Student: The target is a transporter from Flavobacteriaceae, possibly just one domain of it: MKRDITDAKDNFENRLKVFQLREQNVITATNNYNGSNERYKLGQITSVKLRQAQLNLLNAKTSKNLAKYNAKLAESQLLQLIGQLLHT

The starting minibinder is: SIEKLKALLRNLIEQAKNALKAIKAQVEKGIVDEELKESMREILDDMESGVKKEKKAQSDPEIKALLKELEEIVKAIKKAL

Modelled complex:
């Protein structure tokens, strides 16, 4: 029980750190996409390069959302184990 | 490069497959409450919407196929909730 709670706490903390890093990556990818979009409008880059920046932004957003999902699942696991301890 | 983007997308597909396996196990155990399900549905709706839009926008057949695969896994996670 206590080892299970310690393991669940560590897993949650790790998942939360990953989510926080992925949030930062979305900010960076968003800025890069916005810059690429402006350069595309000015004729400075190709549509191929713009579409690559767009896909990279989608990948960053998807990675962040999966990380958030995993963190919420890990939190729920931790809270369930804590609740079980309080009922024993 | 395009090959790096494909590799990242394949990695996201594997992460989504793992998420599907994990949620099925937790739902089976009865430890996923309605508040958690609603929060997860919001995340999954956002992912599905973004993947669908990007699939339409991309022209590379392999990228479209990878995005289709990711979309199907996201739908499967939503169904498992």

Tutor: Everything said here about binding, structures and outcomes alike, comes from computed predictions rather than measurements.

Student: With the starting binder as the reference, what happens with Leu5 to Gln, Leu9 to Glu, Met47 to His and Leu67 to Phe?

Tutor: That design is far inferior by the score. The binder adopts another pose. Its position 5 loses the target's Gln52, Leu55, Asn56 and Asn59, while position 47 leaves Asn65 and Leu66 for Arg51, Gln54 and Leu55. Making hydrophobic anchors polar may be responsible, but no single mutation can be blamed.

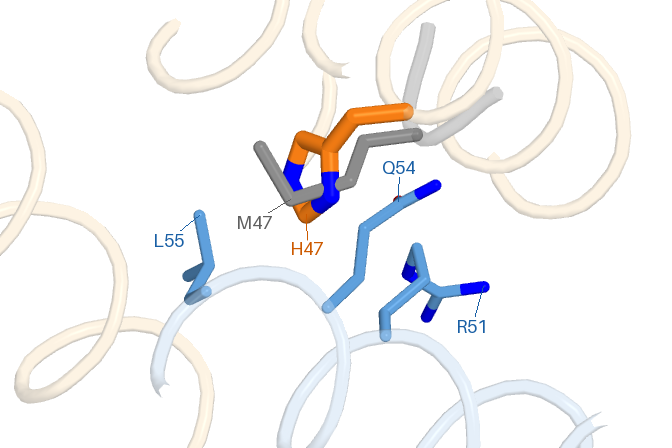
Met47 to His near target Arg51, Gln54 and Leu55, with the old binder overlaid on the new pose (old side chain gray, new orange, target blue). Only one of the repeated predictions is pictured each time, with dashes for its possible hydrogen bonds; some don't hold up in repeat predictions, and the text doesn't count them.

Student: What about Leu12 to Ile in the binder's first helix?

Tutor: The score is essentially unchanged, so the reference stays. Leu12 rests against target Asn59, Thr62, Ser63 and Leu66. Isoleucine keeps only Asn59 and Thr62, which apparently suffices.

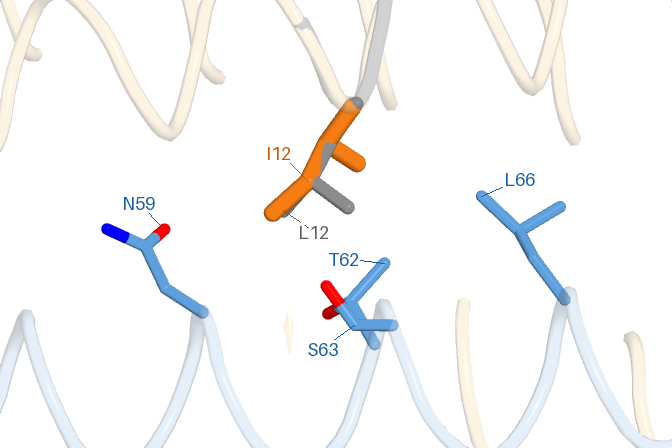
Leu12 to Ile beside target Asn59, Thr62, Ser63 and Leu66.

Student: And Met40 to Leu, in the second helix?

Tutor: The modelled interface improves, and this becomes the reference. Leucine keeps target Tyr69 but gives up Leu73, and binder Ile31 loosens from Gln80. Those losses do not explain the gain; perhaps the less flexible leucine settles more readily against the aromatic ring.

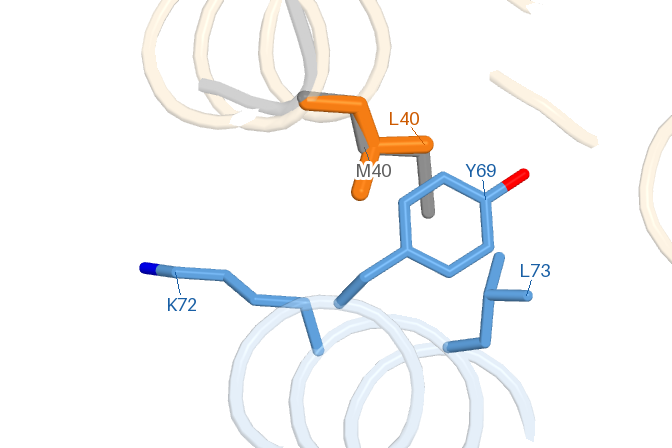
Met40 to Leu beside target Tyr69, Lys72 and Leu73.

Student: How does Glu54 to Met fare, further along that helix?

Tutor: It is inferior by the score. Methionine still lies against target Gln54, Leu55 and Leu58, but the glutamate's hydrogen bonds to Gln54 and the Leu55 backbone disappear. That suggests the polar tip contributes something beyond packing.

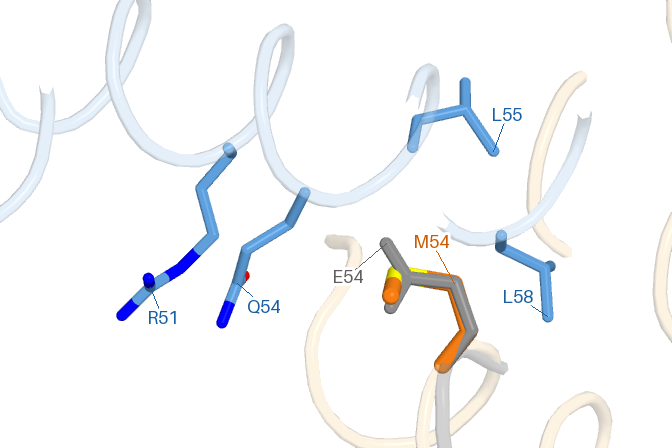
Glu54 to Met beside target Arg51, Gln54, Leu55 and Leu58.

Student: Suppose we combine Leu36 to Lys, Glu54 to Leu, Ala57 to Met and Gln58 to Glu.

Tutor: The modelled interface deteriorates sharply. The pose shifts, and although Lys36 hydrogen-bonds to target Ser76 and Glu58 forms a salt bridge with Arg51, position 54 loses its hydrogen bonds. Binder Ala19 also leaves target Tyr69. Attractive new pairs seem unable to repay the disruption.

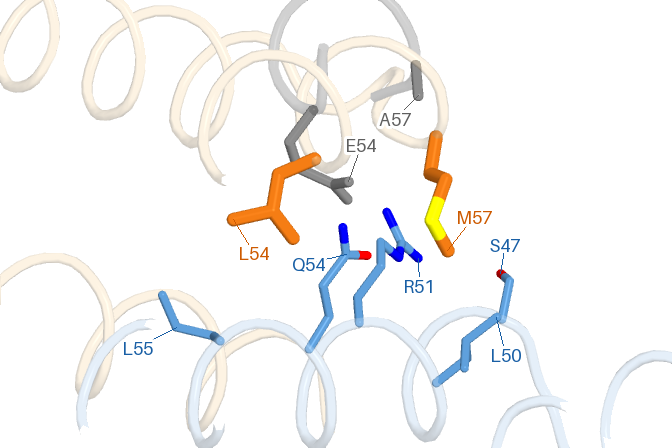
Glu54 to Leu and Ala57 to Met near target Ser47, Leu50, Arg51, Gln54 and Leu55, with the old binder overlaid on the new pose.

Student: What of Leu12 to Val, Gln26 to Met, Leu40 to Met and Gly50 to Met?

Tutor: This is inferior to the reference by the score. The binder docks differently: position 12 moves from target Asn59, Thr62 and Ser63 to Gln52, and position 40 from Tyr69 to Leu58, Lys61 and Thr62. The methionines all find partners, but the original arrangement is gone.

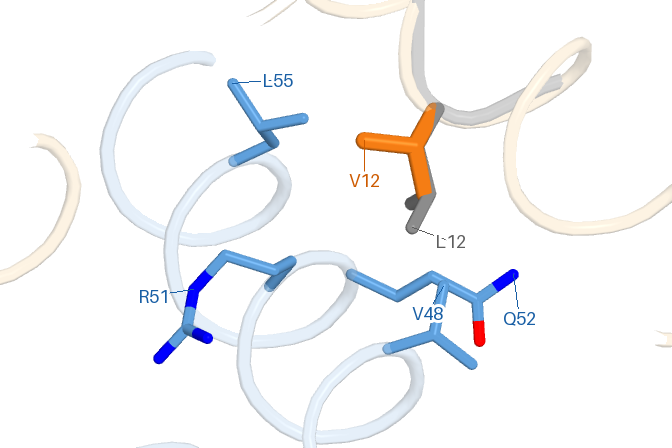
Leu12 to Val near target Val48, Arg51, Gln52 and Leu55, with the old binder overlaid on the new pose.

Student: And the binder's Lys55 to Arg alone?

Tutor: The score holds about level, and the mutation is not kept. Neither side chain engages the target steadily, and the charge is conserved. Binder Leu67 gains contact with target Leu55, without evident benefit.

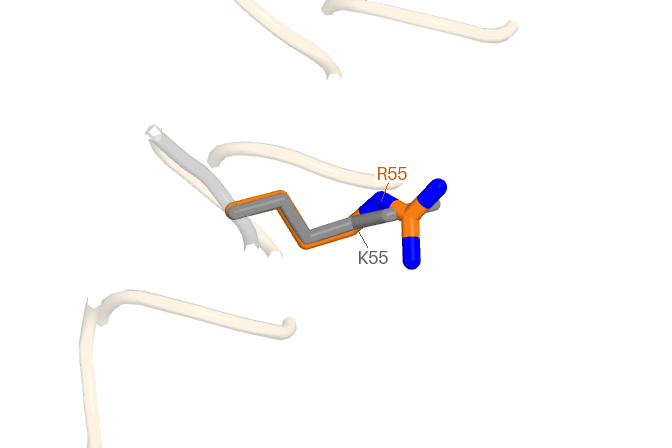
Lys55 to Arg, with no target residue close enough to draw.

Student: How about Ile2 to Val, Leu36 to Val, Leu40 to Phe and Glu54 to Met?

Tutor: By the score, that is far inferior. Phe40 spreads across target Tyr69, Lys72 and Leu73, but the shorter Val36 loses Lys72 and Ser76. Binder Ser39 and Asp46 lose hydrogen bonds to Lys72 and Asn65. Met54 is already unfavorable alone, and the other changes probably compound that.

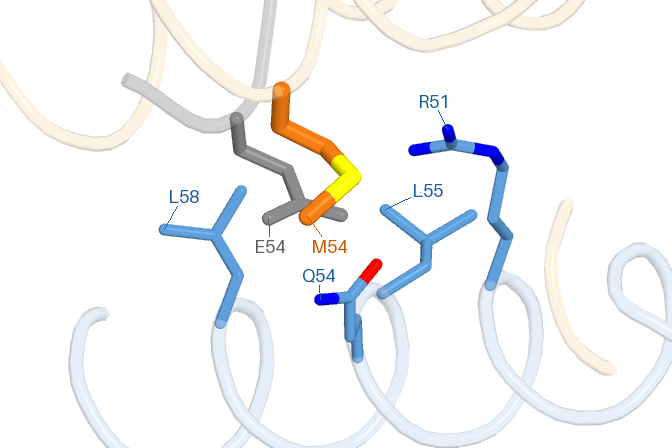
Glu54 to Met beside target Arg51, Gln54, Leu55 and Leu58.

Student: What follows from Leu12 to Asp, Ile23 to Thr, Gln26 to Phe and Glu54 to Asp?

Tutor: The modelled interface deteriorates greatly. In a different pose, Asp54 pairs with target Ser47 and Arg51 instead of Gln54 and Leu55, and Asp12 sits by Gln52 and Leu55. A charge plausibly suits the snug site of Leu12 poorly, though nothing isolates that effect.

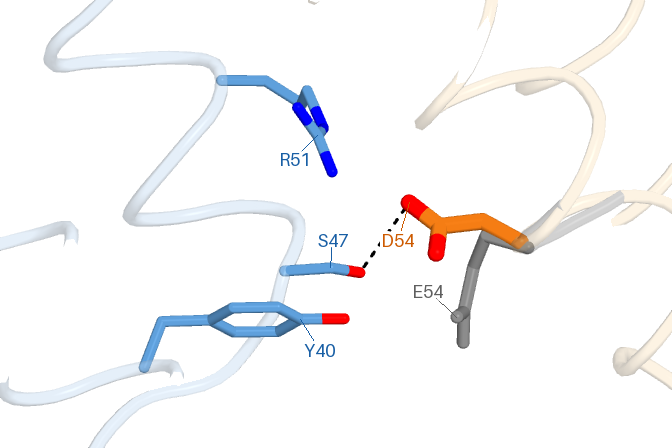
Glu54 to Asp near target Tyr40, Ser47 and Arg51, with the old binder overlaid on the new pose.

Student: What does Leu12 to Pro do by itself?

Tutor: It makes the design inferior by the score. Proline retains target Asn59 but loses Thr62 and Ser63, and binder Leu5 and Ala19 lose contacts too, despite gains at Leu9 and Leu20. Proline lacks the backbone hydrogen a helix needs, so it may distort this one.

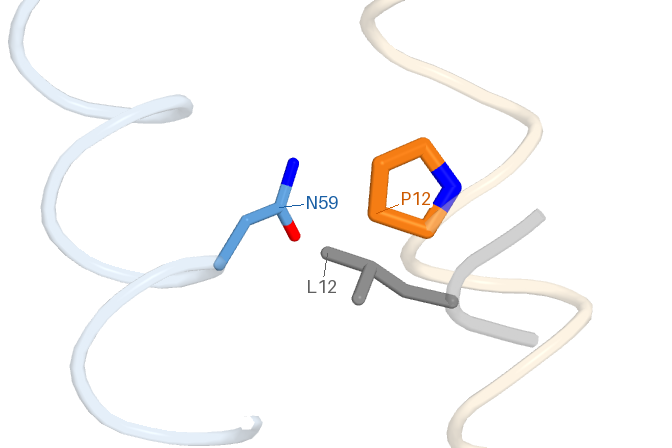
Leu12 to Pro near target Asn59, with the old binder overlaid on the new pose.

Student: Consider Ala16 to Glu, Ile31 to Ala, Leu44 to Glu and Gly50 to Thr.

Tutor: That is far inferior by the score. The binder cannot be placed reliably, so its new contacts are unknown. In the reference, Leu44 leans on target Tyr69 and Ala16 grazes Leu66; putting charges against those hydrophobic surfaces could be costly.

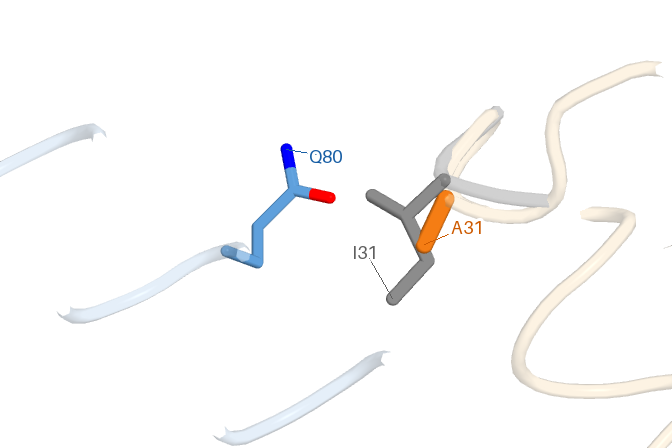
Ile31 to Ala near target Gln80, with the variant overlaid on the earlier design's pose.

Student: And Leu12 to Ile, Ile31 to Glu, Glu54 to Lys and Ile77 to Leu?

Tutor: Here the modelled interface deteriorates. Glu31 makes a backbone hydrogen bond with target Gln80, but Lys54 lacks the glutamate's hydrogen bonds and Leu77 only brushes Tyr69. Binder Gln58 also releases the Arg51 backbone. Ile12 is neutral in the starting binder, so suspicion falls on the others.

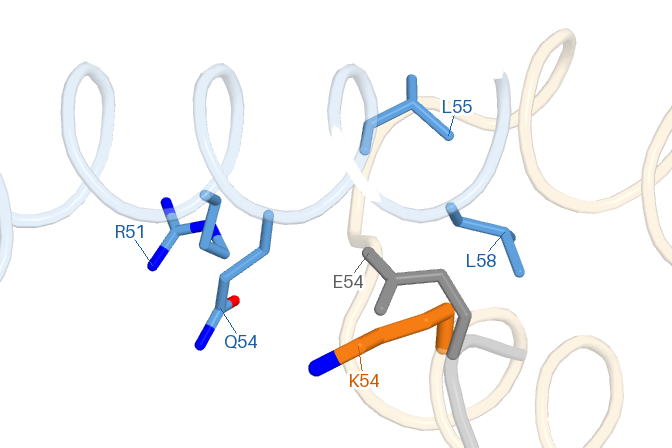
Glu54 to Lys beside target Arg51, Gln54, Leu55 and Leu58.

Student: What about Ile31 to Glu, Asp33 to Ser, Leu40 to Met and Gly50 to Met?

Tutor: The result is inferior by the score. Met40 regains target Leu73 and Met50 reaches Lys61, while the mutated loop residues contribute little. Binder Leu44 loses Tyr69. This fits the earlier preference for Leu40, without proving it the cause.

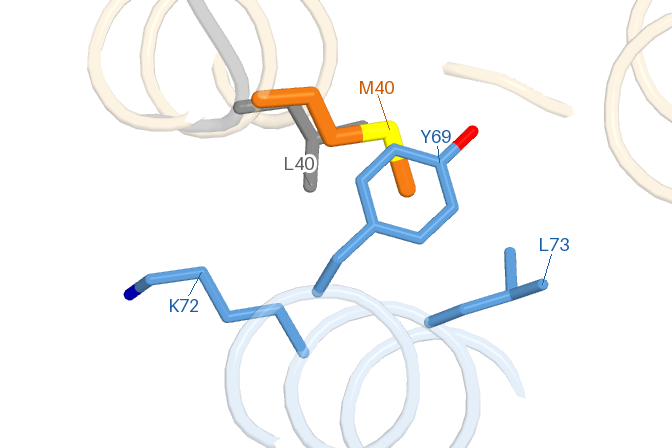
Leu40 to Met beside target Tyr69, Lys72 and Leu73.

Student: How do Ile2 to Gln, Leu9 to Ala, Leu36 to Phe and Ile77 to Ser work together?

Tutor: The modelled interface deteriorates severely. None of the new residues holds a steady contact. Position 36 loses target Lys72 and Ser76, and both position 77, in the third helix, and binder Leu44 lose Tyr69. Stripping hydrophobic cover from that ring may be part of the cost.

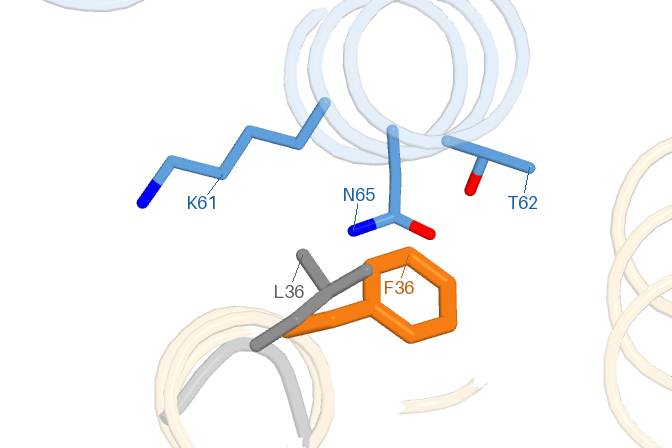
Leu36 to Phe with target Lys61, Thr62 and Asn65, the old binder overlaid on the new pose.

Student: Take Ile31 to Glu, Leu40 to Met, Gly50 to Met and Lys68 to Glu.

Tutor: The score marks it as inferior. Binder position 68 stays off the target, and Glu31 bonds through backbone to Gln80. Again Met40 adds Leu73 and Met50 meets Lys61, while binder Leu44 loses Tyr69, hinting that the shared mutations disturb packing there.

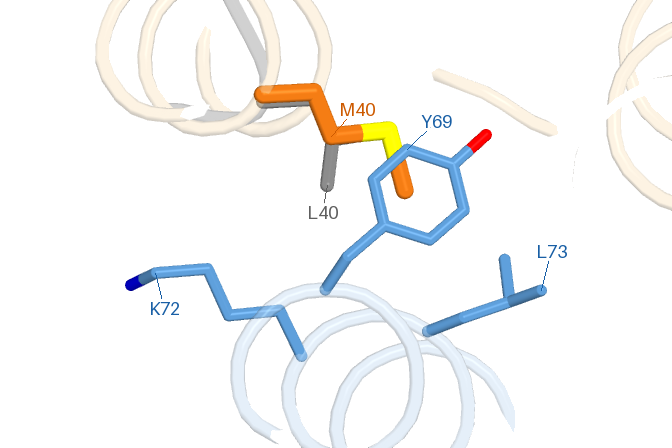
Leu40 to Met beside target Tyr69, Lys72 and Leu73.

Student: And Ala25 to Glu, Gln26 to Ala, Met47 to Leu and Gln58 to Ala?

Tutor: The score is about the same, so the reference stands. Leu47 keeps target Asn65 and Leu66 and adds Thr62, and binder Ile31 engages Ser76, Gln77 and Gln80. Meanwhile, binder positions 58 and 54 lose hydrogen bonds to the backbone of target Arg51 and Leu55. Gains and losses may cancel.

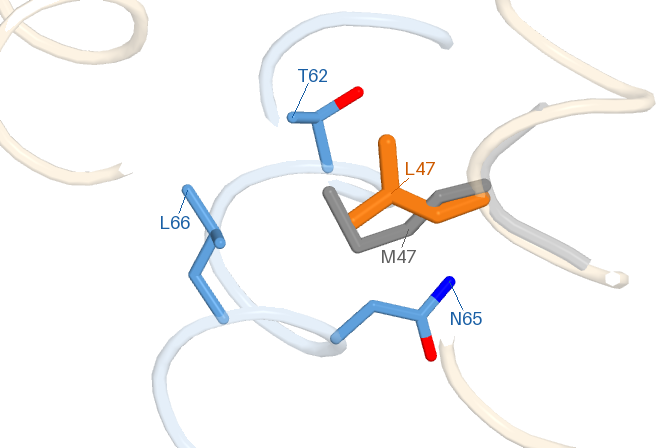
Met47 to Leu beside target Thr62, Asn65 and Leu66.

Student: What happens with Leu12 to Phe, Ile31 to Val, Met47 to Asp and Glu54 to Asp?

Tutor: This design is far inferior by the score. The binder relocates, carrying Phe12 to target Val48 and Gln52 and Val31 to Asn65 and Tyr69. Both aspartates make only glancing contact. They may be too short and polar to replace Met47 and Glu54.

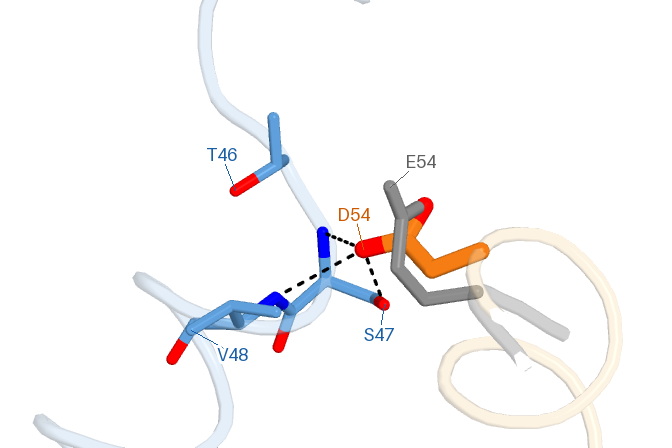
Glu54 to Asp near target Thr46, Ser47 and Val48, with the old binder overlaid on the new pose.

Student: How about Leu8 to Gln, Ala19 to Lys, Lys55 to Arg and Ser59 to Thr?

Tutor: The design is superior by the score and becomes the reference. Gln8 hydrogen-bonds to target Asn59, which leucine only skims. Lys19 lays its long chain along Leu66 and Tyr69 and hydrogen-bonds to Asn70, while Thr59 meets Arg51. Binder Leu12 and Gln15 gain Leu66, although Ser39 loses its hydrogen bond to Lys72. Arg55 is neutral alone, so the other three probably share the credit, in unknown proportions.

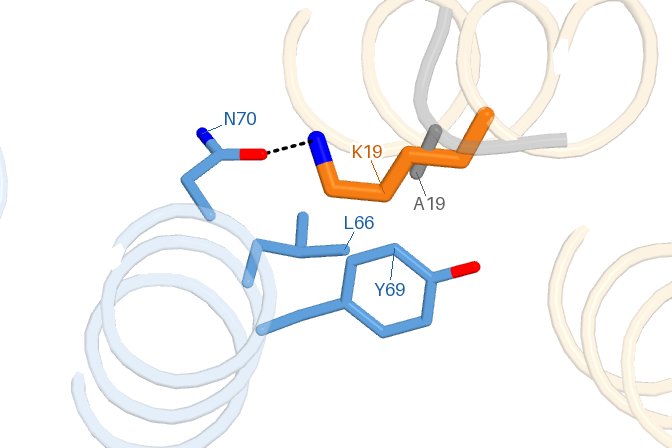
Ala19 to Lys beside target Leu66, Tyr69 and Asn70.

Student: And Leu5 to Val, Gly30 to Val, Ile63 to Val and Leu70 to Ile?

Tutor: The modelled interface deteriorates markedly. Val5 keeps target Leu55 but loses Gln52, Asn56 and Asn59, while Val63 still reaches Leu55. Binder positions 30 and 31 lose backbone hydrogen bonds to Gln80, and Leu36 leaves Lys72. Valine may be too short at position 5 and too restrictive in the loop.

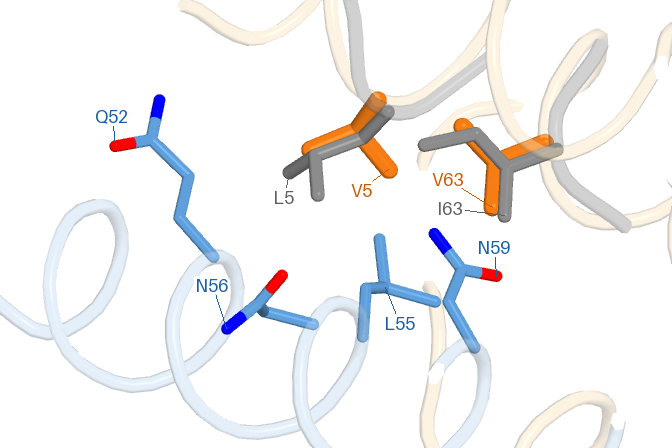
Leu5 to Val and Ile63 to Val beside target Gln52, Leu55, Asn56 and Asn59.

Student: Which design comes out best overall?

Tutor: The one carrying Met40 to Leu, Leu8 to Gln, Ala19 to Lys, Lys55 to Arg and Ser59 to Thr. It is far superior to the start by the score, with a confidently predicted interface: SIEKLKAQLRNLIEQAKNKLKAIKAQVEKGIVDEELKESLREILDDMESGVKKERKAQTDPEIKALLKELEEIVKAIKKAL

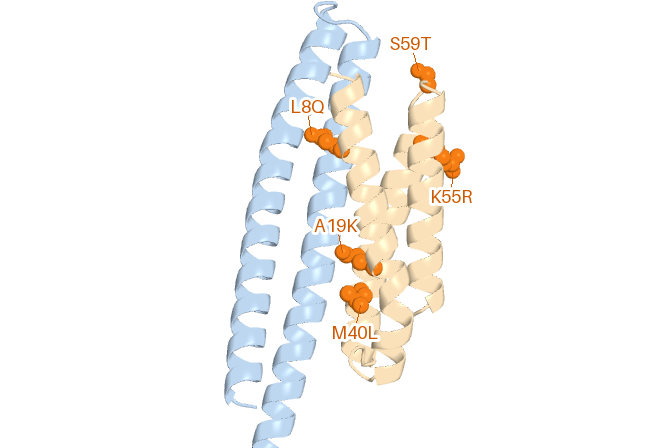
The final complex, target pale blue and binder pale orange, with side chains that differ from the start as orange spheres.

Student: So what does this target want from a binder?

Tutor: The predictions favor hydrophobic side chains along its helical face from Arg51 to Gln80. Binder Leu5 and Ile63 cover target Leu55, Leu12 or isoleucine sits at Asn59 and Thr62, and Met47, or possibly leucine, meets Leu66. Leu40, Leu44 and Ile77 surround Tyr69, with Leu36 against Lys72.

They also favor polar groups that reach a partner: binder Glu54 for target Gln54 and the Leu55 backbone and, as a set, Gln8 for Asn59, Lys19 for Asn70 and Thr59 against Arg51.

They disfavor proline at position 12 and replacing Glu54, and prefer leucine to methionine at 40. Less certainly, since these mutations come in groups, they argue against charging or shrinking the hydrophobic anchors, crowding Gly30, or gaining contacts at the expense of the pose.